Mutating a minibinder against a (2Fe-2S) ferredoxin domain

The target was a (2Fe-2S) ferredoxin domain-containing protein from Rhodospirillales.

Target sequence: MPEDPPPFFDHHVFVCTNKGGCADEGSKKLAKHMKSQAKAMGLKRVRVNTTGCMGRCKFGPVFAVYPEGVWYSPQDRDDVEEILATHLRDGGRVERLMLPGRKR

Starting binder sequence: LLHYYNRLEELKAEFEAALAEPGGEKEMQSIIIRFINVLLSVVPPGSEDGYVLKAQKKFADDMFKEGASQEELNDYFQFLLRVRNHILFGQ

The two are predicted to dock like this:
């Protein structure tokens, strides 16, 4: 089988690692878990990147899933796995993890 | 809103023309940044989409430094068209 498809993707997840509010070390660990678990699940076209402040740090951790524009606050590895399975694999949403008050 | 959509369609046409030429990567890179900038001008300042578009621009710059191929640039542009659809049409 061909190895990895081009690195570009159906979903791009941005993870806030801003030190002042997003619990940047915890967020980095959760981002790493999302990357490895996506690979283990065979979800091919998912890209996860860390970034600075995305304006929602008081809810941290903050994961923004695009192109759909859905923002989550997973608290642990199980939450990340639920986002991967329910949203990225199956096309649903994990409503309990969605950030309140969406756009400003 | 139609005015921004027309601008984005012009950039899409320019991107397709650059894709058709050998060695078009630099023009494709320029168009990607301009496309993101137009999207940034559509969204409210301080919006969730605005923050993510700024992050997308940073990601694109890093991808360009890593030497993305025409195929990779095109695949990324197709993703950006879906982001445009989210922003303009709620998709």
């Amino acid at each position: 089988m061909p190895e990895d498809p081009p690195p570009f993707f159906d979903h791009h997840v941005f993870v806030c690692t801003n030190k002042g509010g997003c619990a940047d070390e915890g967020s980095k660990k959760l981002a790493k878990h999302m990357k490895s678990q996506a690979k283990a699940m065979g979800l091919k076209r998912v890209r996860v990147n860390t970034t600075g402040c995305m304006g929602r740090c008081k809810f941290g951790p903050v994961f923004a899933v695009y192109p759909e524009g859905v923002w989550y606050s997973p608290q642990d590895r199980d939450d990340v796995e639920e986002i991967l399975a329910t949203h990225l694999r199956d096309g649903g949403r994990v409503e309990r993890l969605m950030l309140p008050g969406r756009k400003r | 809103l139609l005015h921004y959509y027309n601008r984005l369609e012009e950039l899409k046409a320019e991107f397709e023309a650059a894709l058709a030429e050998p060695g078009g990567e630099k023009e494709m890179q320029s168009i990607i940044i301009r496309f993101i900038n137009v999207l940034l001008s559509v969204v409210p300042p301080g919006s969730e989409d605005g923050y993510v578009l700024k992050a997308q621009k940073k990601f694109a710059d890093d991808m360009f430094k890593e030497g993305a191929s025409q195929e990779e640039l095109n695949d990324y542009f197709q993703f950006l068209l879906r982001v445009r659809n989210h922003i303009l049409f709620g998709q």

All structures and binding effects here are model predictions, and experiments might show something different.

The grip of the F79I mutant on the target was predicted to loosen. In the starting design, which served as the template, Phe79 on binder helix 4 lay against the target's Phe9, His12, Tyr66 and Pro67. With isoleucine there, the binder could not be placed reliably on the target. Isoleucine is hydrophobic too, but it branches right beside the backbone, and that shape may have suited this largely aromatic patch poorly. Phe79 was kept.

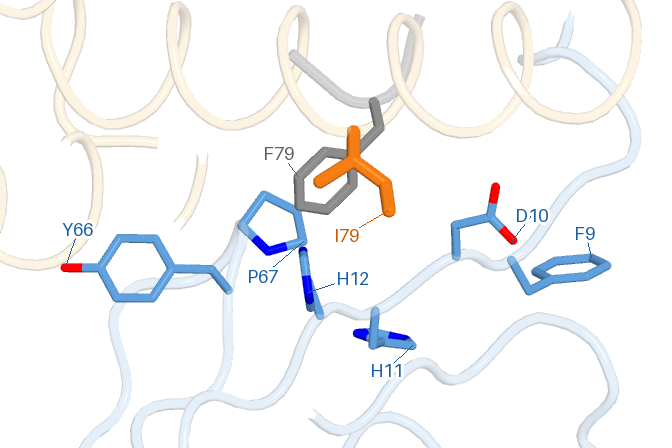
F79I is shown near the target's Phe9, His12, Tyr66 and Pro67, with the old side chain in gray, the new one in orange and target residues in blue. Only one of the repeated predictions is pictured each time, with dashes for its possible hydrogen bonds; the text goes by what most predictions agree on, which may be fewer bonds.

On the next prediction, Q91N would make binding no different. Gln91, the binder's last residue, lay in a loop and had no lasting contact with the target. Asparagine, the same amide on a shorter stem, only grazed the target's Glu68. So small a change at a chain end probably had little to act on, and the template stayed as it was.

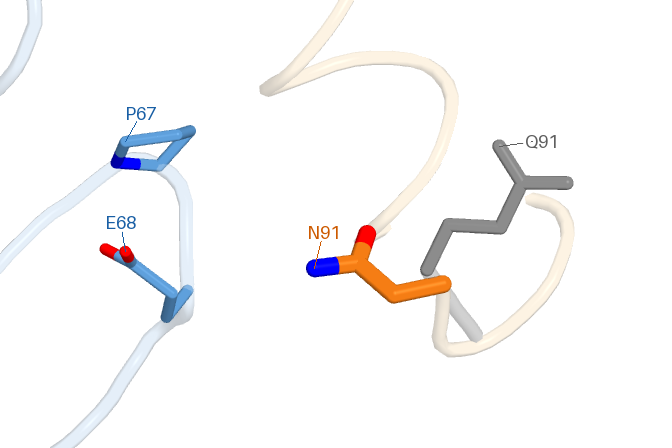
Q91N is shown with the target's Pro67 and Glu68.

Following M63L, the modelled complex showed essentially unchanged binding. Position 63 was on binder helix 3, and neither methionine nor leucine made a persistent contact with the target from there. Both are hydrophobic and sit well in helices, so the exchange presumably left the binding surface undisturbed. Met63 was retained.

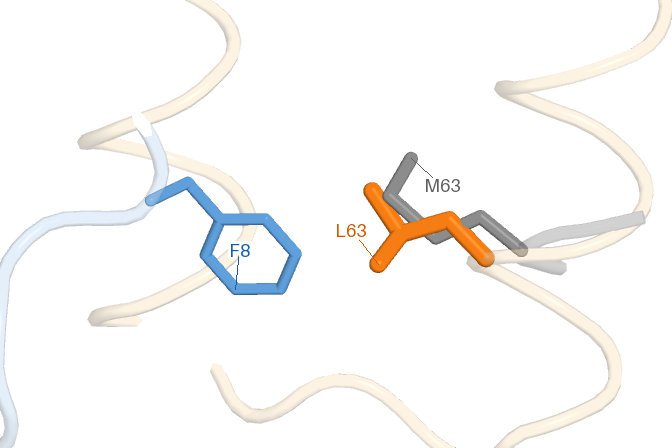
M63L is shown with the target's Phe8.

Consider F79L, which left predicted binding about where it was. Leu79 still met the target's Phe9, His12 and Pro67, although it no longer reached Tyr66. Elsewhere, binder Gln56 lost its hydrogen bond to His12, and binder Arg82 was no longer close to the like charge of the target's Arg45. An aromatic ring was evidently dispensable at 79. Leucine branches one carbon farther out than isoleucine, which may have let it follow the shape of phenylalanine more closely. With nothing gained, Phe79 stayed.

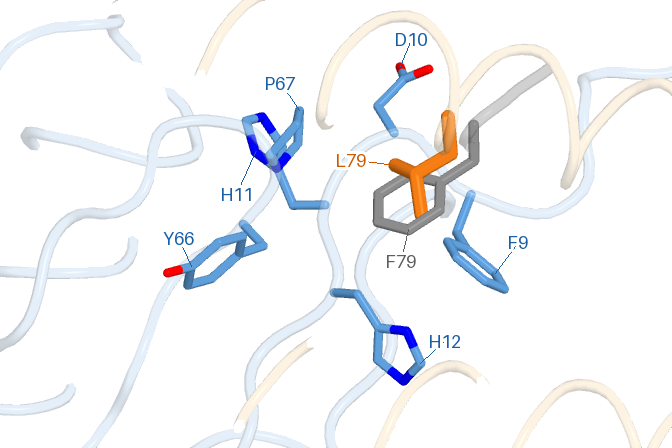
F79L is shown with the target's Phe9, His12, Tyr66 and Pro67.

The mutation evaluated next was Y51F, and the resulting binder was predicted to be far tighter than the template. Tyr51 on binder helix 3 rested against Met54 and Gly55 in a target loop, and Phe51 did the same. Elsewhere, binder Arg82 lost a hydrogen bond to the backbone of the target's Phe9. These contacts did not explain the gain. One possibility is that the tyrosine hydroxyl gave up water without finding a partner, a cost that the bare ring avoided. The Y51F mutant became the template.

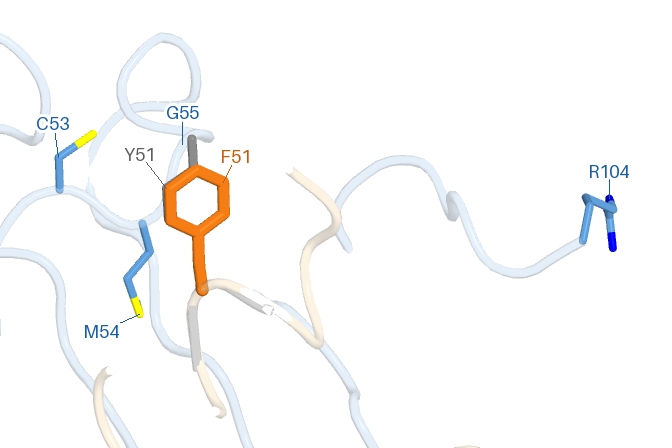
Y51F is shown with the target's Cys53, Met54 and Gly55.

The D49W mutant lost a great deal of predicted affinity. Asp49 on binder helix 3 had formed a hydrogen bond with Tyr66, on a strand of the target. With tryptophan, no dependable bound arrangement emerged. The mutation replaced a small hydrogen-bond acceptor with a bulky ring system that could not play the same role, and either the missing bond or crowding could have been responsible. Asp49 was kept.

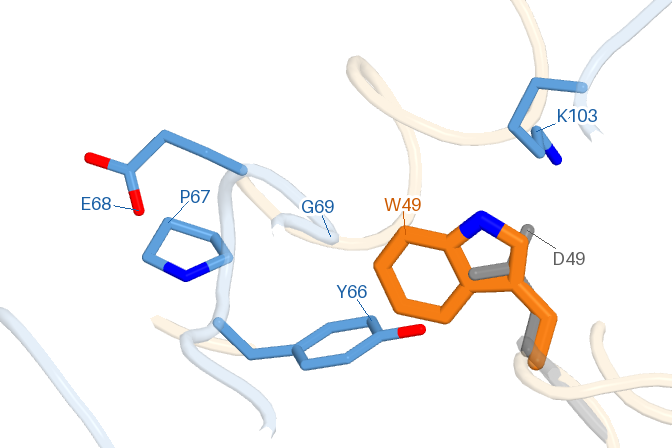
D49W, laid onto the template's pose, is shown near the target's Tyr66, Pro67, Glu68 and Gly69.

The modelled grip of the F59E mutant loosened sharply. Phe59 on binder helix 3 had nestled against the target's Phe9, His12 and Arg47, whereas the mutant's position on the target was uncertain. A glutamate might seem a natural partner for Arg47, but an arginine can also lie against an aromatic face. The result suggested that this site needed a broad nonpolar surface more than an opposite charge. The mutation was dropped.

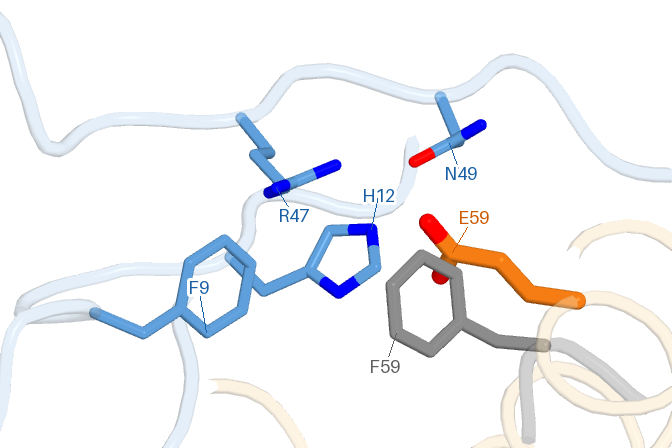
F59E is shown with the target's Phe9, His12, Arg47 and Asn49.

According to the prediction, F59H would make binding much weaker. Histidine preserved a flat ring at the site facing the target's Phe9, His12 and Arg47, yet this mutant also lacked a trustworthy binding mode. Its ring is smaller and more polar than that of phenylalanine. Taken with the glutamate result, this implied that size and hydrophobicity mattered here, and that a ring alone was not enough. Phe59 remained.

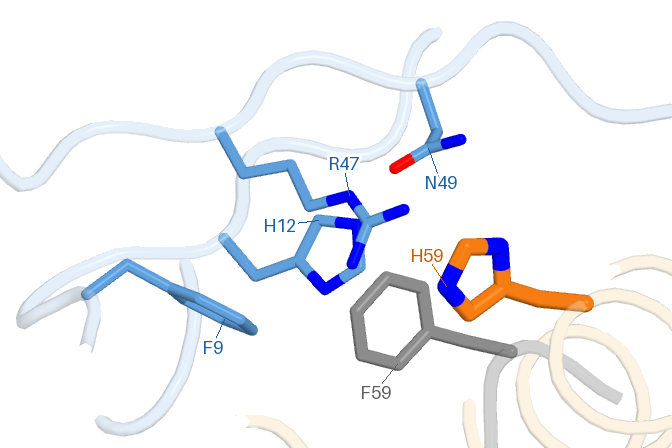
F59H is shown with the target's Phe9, His12, Arg47 and Asn49.

After D49E, the complex showed severely impaired binding in the prediction. Glu49 kept the hydrogen bond to the target's Tyr66 and also leaned against that residue. Farther away, binder Gln56 lost its hydrogen bond to the target's His12, while binder Arg82 gained one to the backbone of the target's Asp10. Accommodating the extra methylene may have shifted the helix. Since tryptophan had also fared badly, the position seemed to need a short side chain, and Asp49 stayed.

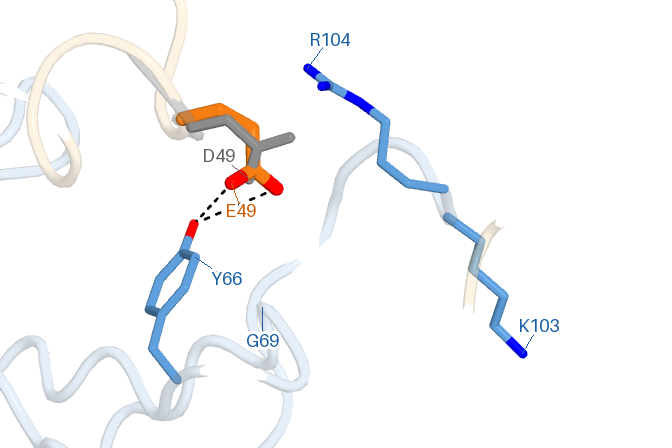
D49E is shown with the target's Tyr66, Gly69, Lys103 and Arg104.

Take Y76V, which greatly worsened computed binding. Tyr76 on binder helix 4 had touched the target's Phe9, but Val76 made no sustained contact. Binder Glu72 and His86 also lost touch with the target's Phe8 and Gly69, respectively. A new hydrogen bond from binder Glu48 to the target's Trp71 and a new contact between binder Phe79 and the target's His11 did not compensate. Valine was probably too short to help enclose Phe9, and it is also a poor helix former. Tyr76 was retained.

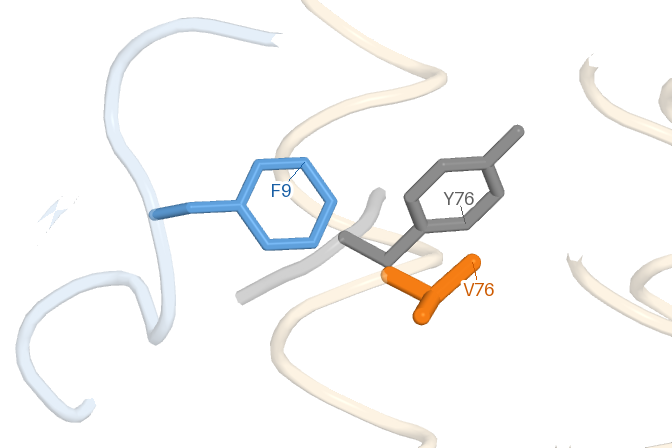
Y76V is shown with the target's Phe9.

With E48K under evaluation, the resulting binder was predicted to be about as tight as the template. Glu48 on binder helix 3 had formed a salt bridge with the target's Arg56 and touched Trp71 and Arg102. Lys48 kept only the contact with Trp71. That a charge reversal was tolerated suggested the salt bridge contributed little overall, as is common for ion pairs exposed to water. The template kept Glu48.

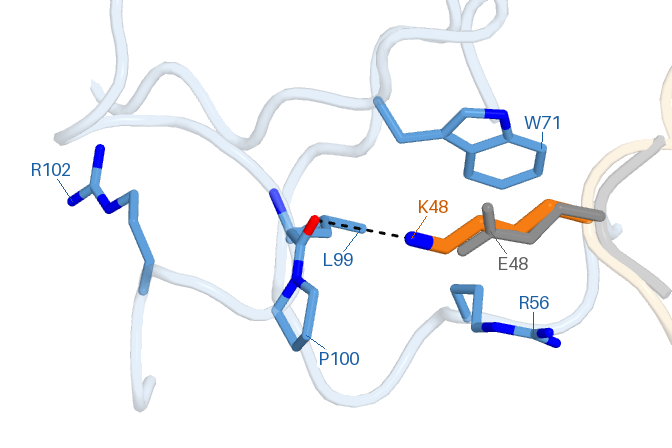
E48K is shown with the target's Arg56, Trp71 and Arg102.

The E48W mutant suffered a large drop in predicted affinity. Trp48 gave up the salt bridge but spread across the target's Arg56, Trp71, Leu99, Gly101 and Arg102. In addition, binder Asp49 gained a salt bridge with Arg102, and binder Arg82 gained a contact and a backbone hydrogen bond with the target's Asp10. These extra contacts did not account for the drop, and neither did the lost salt bridge, which lysine had done without. Perhaps a rigid, bulky ring fitted less well than a flexible, charged chain. Glu48 stayed.

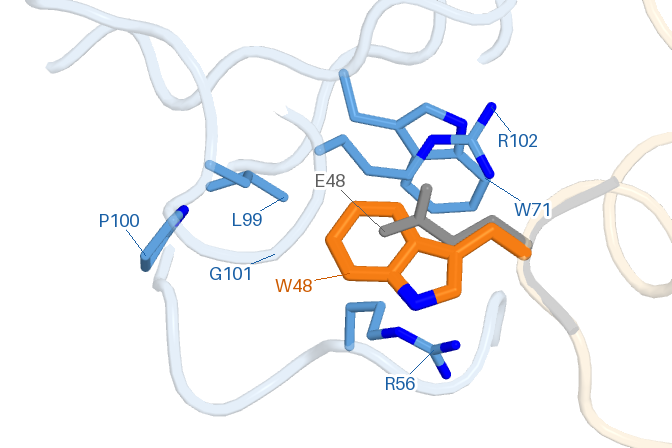
E48W is shown with the target's Arg56, Trp71, Leu99, Gly101 and Arg102.

The grip of the Q56E mutant was computed to tighten. Gln56 on binder helix 3 had formed a hydrogen bond with the target's His12 and lain against Phe14, both strand residues. Glu56 preserved these interactions and also pressed against His12, while binder Phe59 picked up a contact with the target's Asn49. Glutamate has nearly the shape of glutamine, but its carboxylate is a stronger acceptor and may have made a better partner for the histidine. The template now carried Y51F/Q56E.

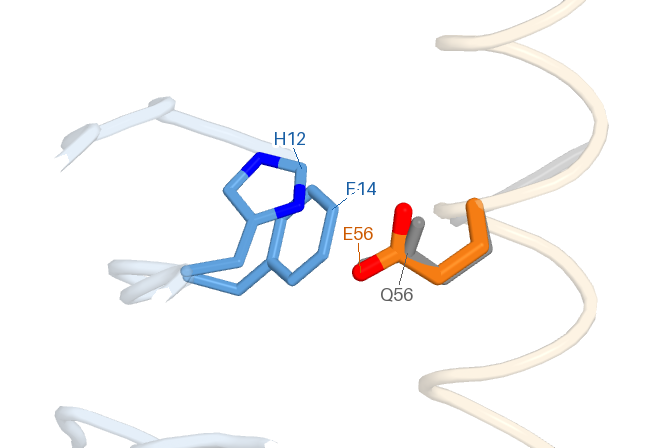
Q56E is shown with the target's His12 and Phe14.

By this prediction, D75A would make binding far weaker. Asp75 on binder helix 4 had touched the target's Phe8, formed a hydrogen bond with the backbone of Phe9 and made a salt bridge with Arg45. Ala75 still touched Phe8 and made a backbone-to-backbone hydrogen bond with it, but lost both carboxylate interactions. Binder Glu71 lost Phe8, binder Phe59 gained it, and binder Gln78 met the target's Pro5 and Pro7. This reshuffling suggested that the aspartate had helped position the target's N-terminal loop. Asp75 was kept.

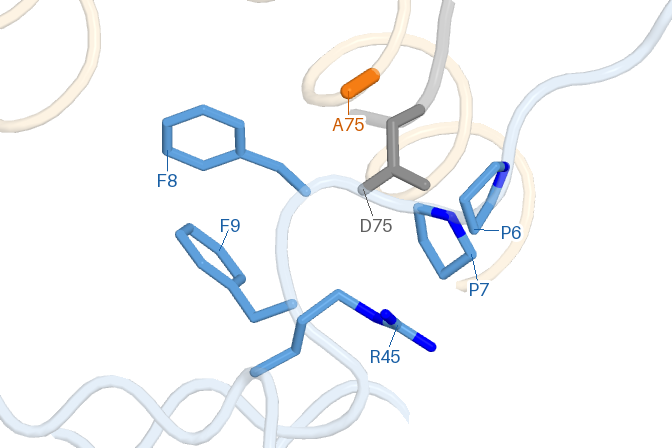
D75A is shown with the target's Phe8, Phe9 and Arg45.

Following R82E, the complex showed heavily impaired binding in the model. Arg82 on binder helix 4 had made a salt bridge with the target's Asp10 and rested against Pro67. The mutant could not be positioned on the target with any certainty. A glutamate here would face the negative charge of Asp10, probably turning attraction into repulsion. Unlike position 48, this site did not tolerate a reversed charge, and Arg82 remained.

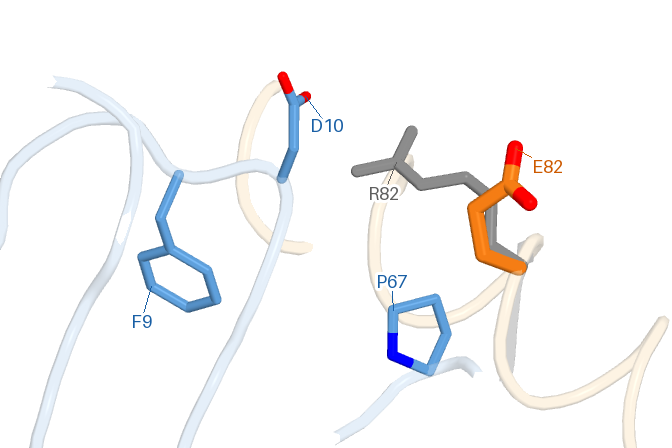
R82E, laid onto the template's pose, is shown with the target's Phe9, Asp10 and Pro67.

Now consider F79Q, which worsened predicted binding by a wide margin. Phe79 of the binder had sat among the target's Phe9, His12, Tyr66 and Pro67, and with glutamine no convincing complex was obtained. A polar amide is costly to bury among such rings. With leucine tolerated and isoleucine unfavorable, the position appeared to need both hydrophobicity and a suitable shape. Phe79 was again retained.

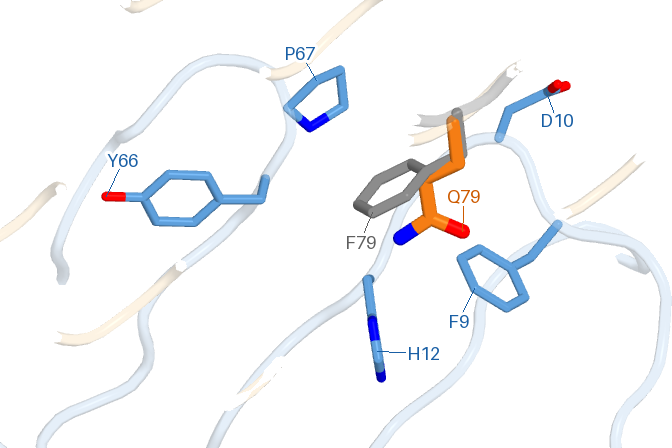
F79Q, laid onto the template's pose, is shown with the target's Phe9, His12, Tyr66 and Pro67.

When E72R was evaluated, the resulting binder was predicted to be looser than the template. Glu72 on binder helix 4 had lain against the target's Phe8. Arg72 lost that contact and came near the target's Arg47, a like charge. Binder Glu71 also lost Phe8, and binder Asp75 lost its bonds to the target's Arg45 and Phe9 backbone, although binder Arg82 engaged the target's Asp10 more fully. Repulsion may have unsettled the acidic stretch that held the target's N-terminal loop. Glu72 stayed.

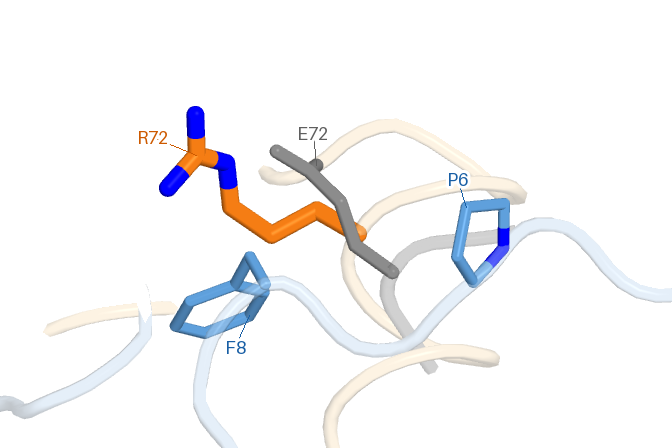
E72R is shown with the target's Pro6 and Phe8.

The E66I mutant kept roughly the template's predicted affinity. Glu66 on binder helix 3 had no regular partner on the target. Ile66 reached the target's Pro6, while binder Phe59 lost its contact with the target's Asn49. A small hydrophobic contact at the edge of the interface may have been worth little, or may have been offset by that loss. The mutation was not carried forward.

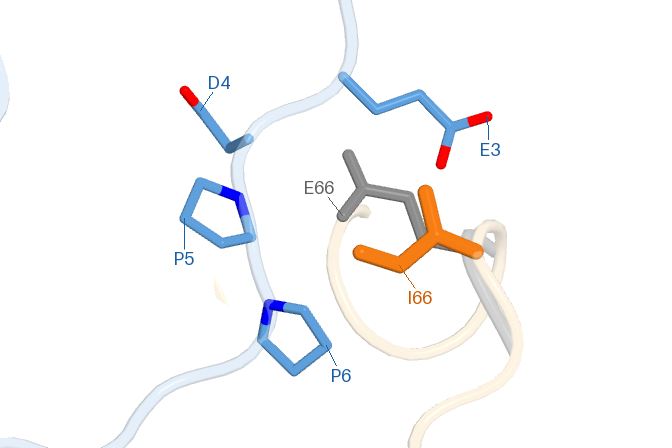
E66I is shown with the target's Asp4, Pro5 and Pro6.

The predicted grip of the E56R mutant loosened drastically. Binder Glu56 had been hydrogen-bonded to the target's His12 and in contact with both His12 and Phe14. With arginine, the bound arrangement became unreliable. Glutamine and glutamate are similar in size and can both accept a hydrogen bond, whereas the arginine side chain is longer, positive and only a donor. It probably could neither fit the space nor pair with the histidine, and Glu56 was kept.

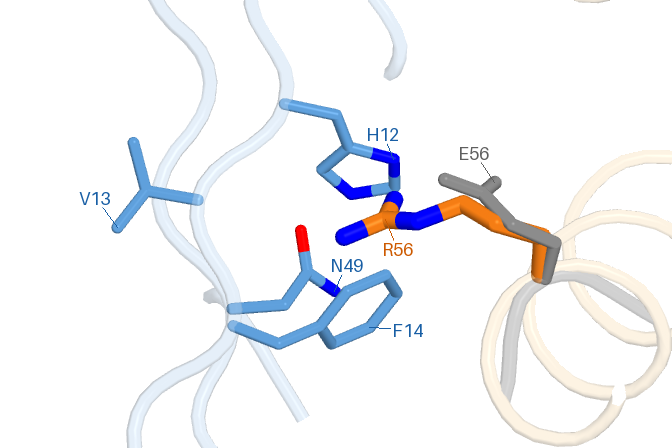
E56R, laid onto the template's pose, is shown with the target's His12, Phe14 and Asn49.

The best design overall was Y51F/Q56E. It was predicted to bind far better than the starting design, and its interface was modelled with confidence.

Final binder sequence: LLHYYNRLEELKAEFEAALAEPGGEKEMQSIIIRFINVLLSVVPPGSEDGFVLKAEKKFADDMFKEGASQEELNDYFQFLLRVRNHILFGQ

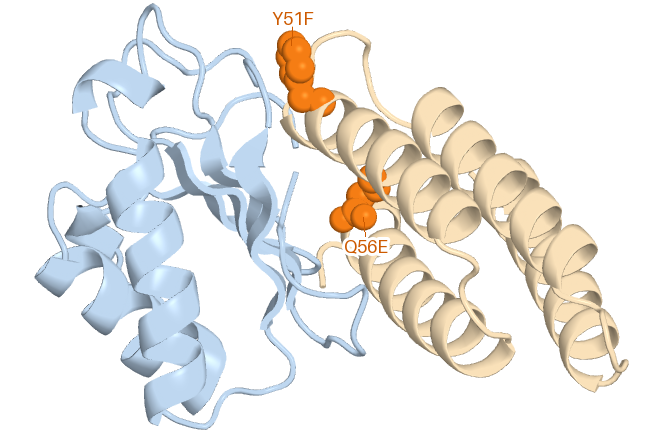
The final complex is shown with the target in pale blue, the binder in pale orange and the side chains that differ from the start as orange spheres.

The predictions favored a binder that used helices 3 and 4 to cover the target's aromatic residues with well-fitted nonpolar side chains. Around the target's Phe9 and His12, that meant phenylalanine at binder position 59, tyrosine at 76, and phenylalanine or leucine at 79. Against the target's Met54 and Gly55, phenylalanine at 51 was strongly preferred to tyrosine. Binder Val52, Ala55, Val83 and His86 also lined the interface, but they were never mutated, so their preferences remained unknown.

The favored polar residues were matched to their partners in length and charge. Binder Asp49 paired with the target's Tyr66, Glu56 with His12, Asp75 with Arg45 and the Phe9 backbone, and Arg82 with Asp10, while binder Glu72 lay against Phe8. Position 48 accepted a flexible side chain of either charge, and the mutations tried at 63, 66 and 91 made little difference.

The predictions argued against polar replacements at 59 and 79, beta-branched ones at 76 and 79, tryptophan at 48, anything longer than aspartate at 49, and removal of the carboxylate at 75. They also disfavored arginine at 56 or 72 and glutamate at 82. Extra contacts alone did not signal better predicted binding, and both gains came from small chemical changes to side chains that were already in place.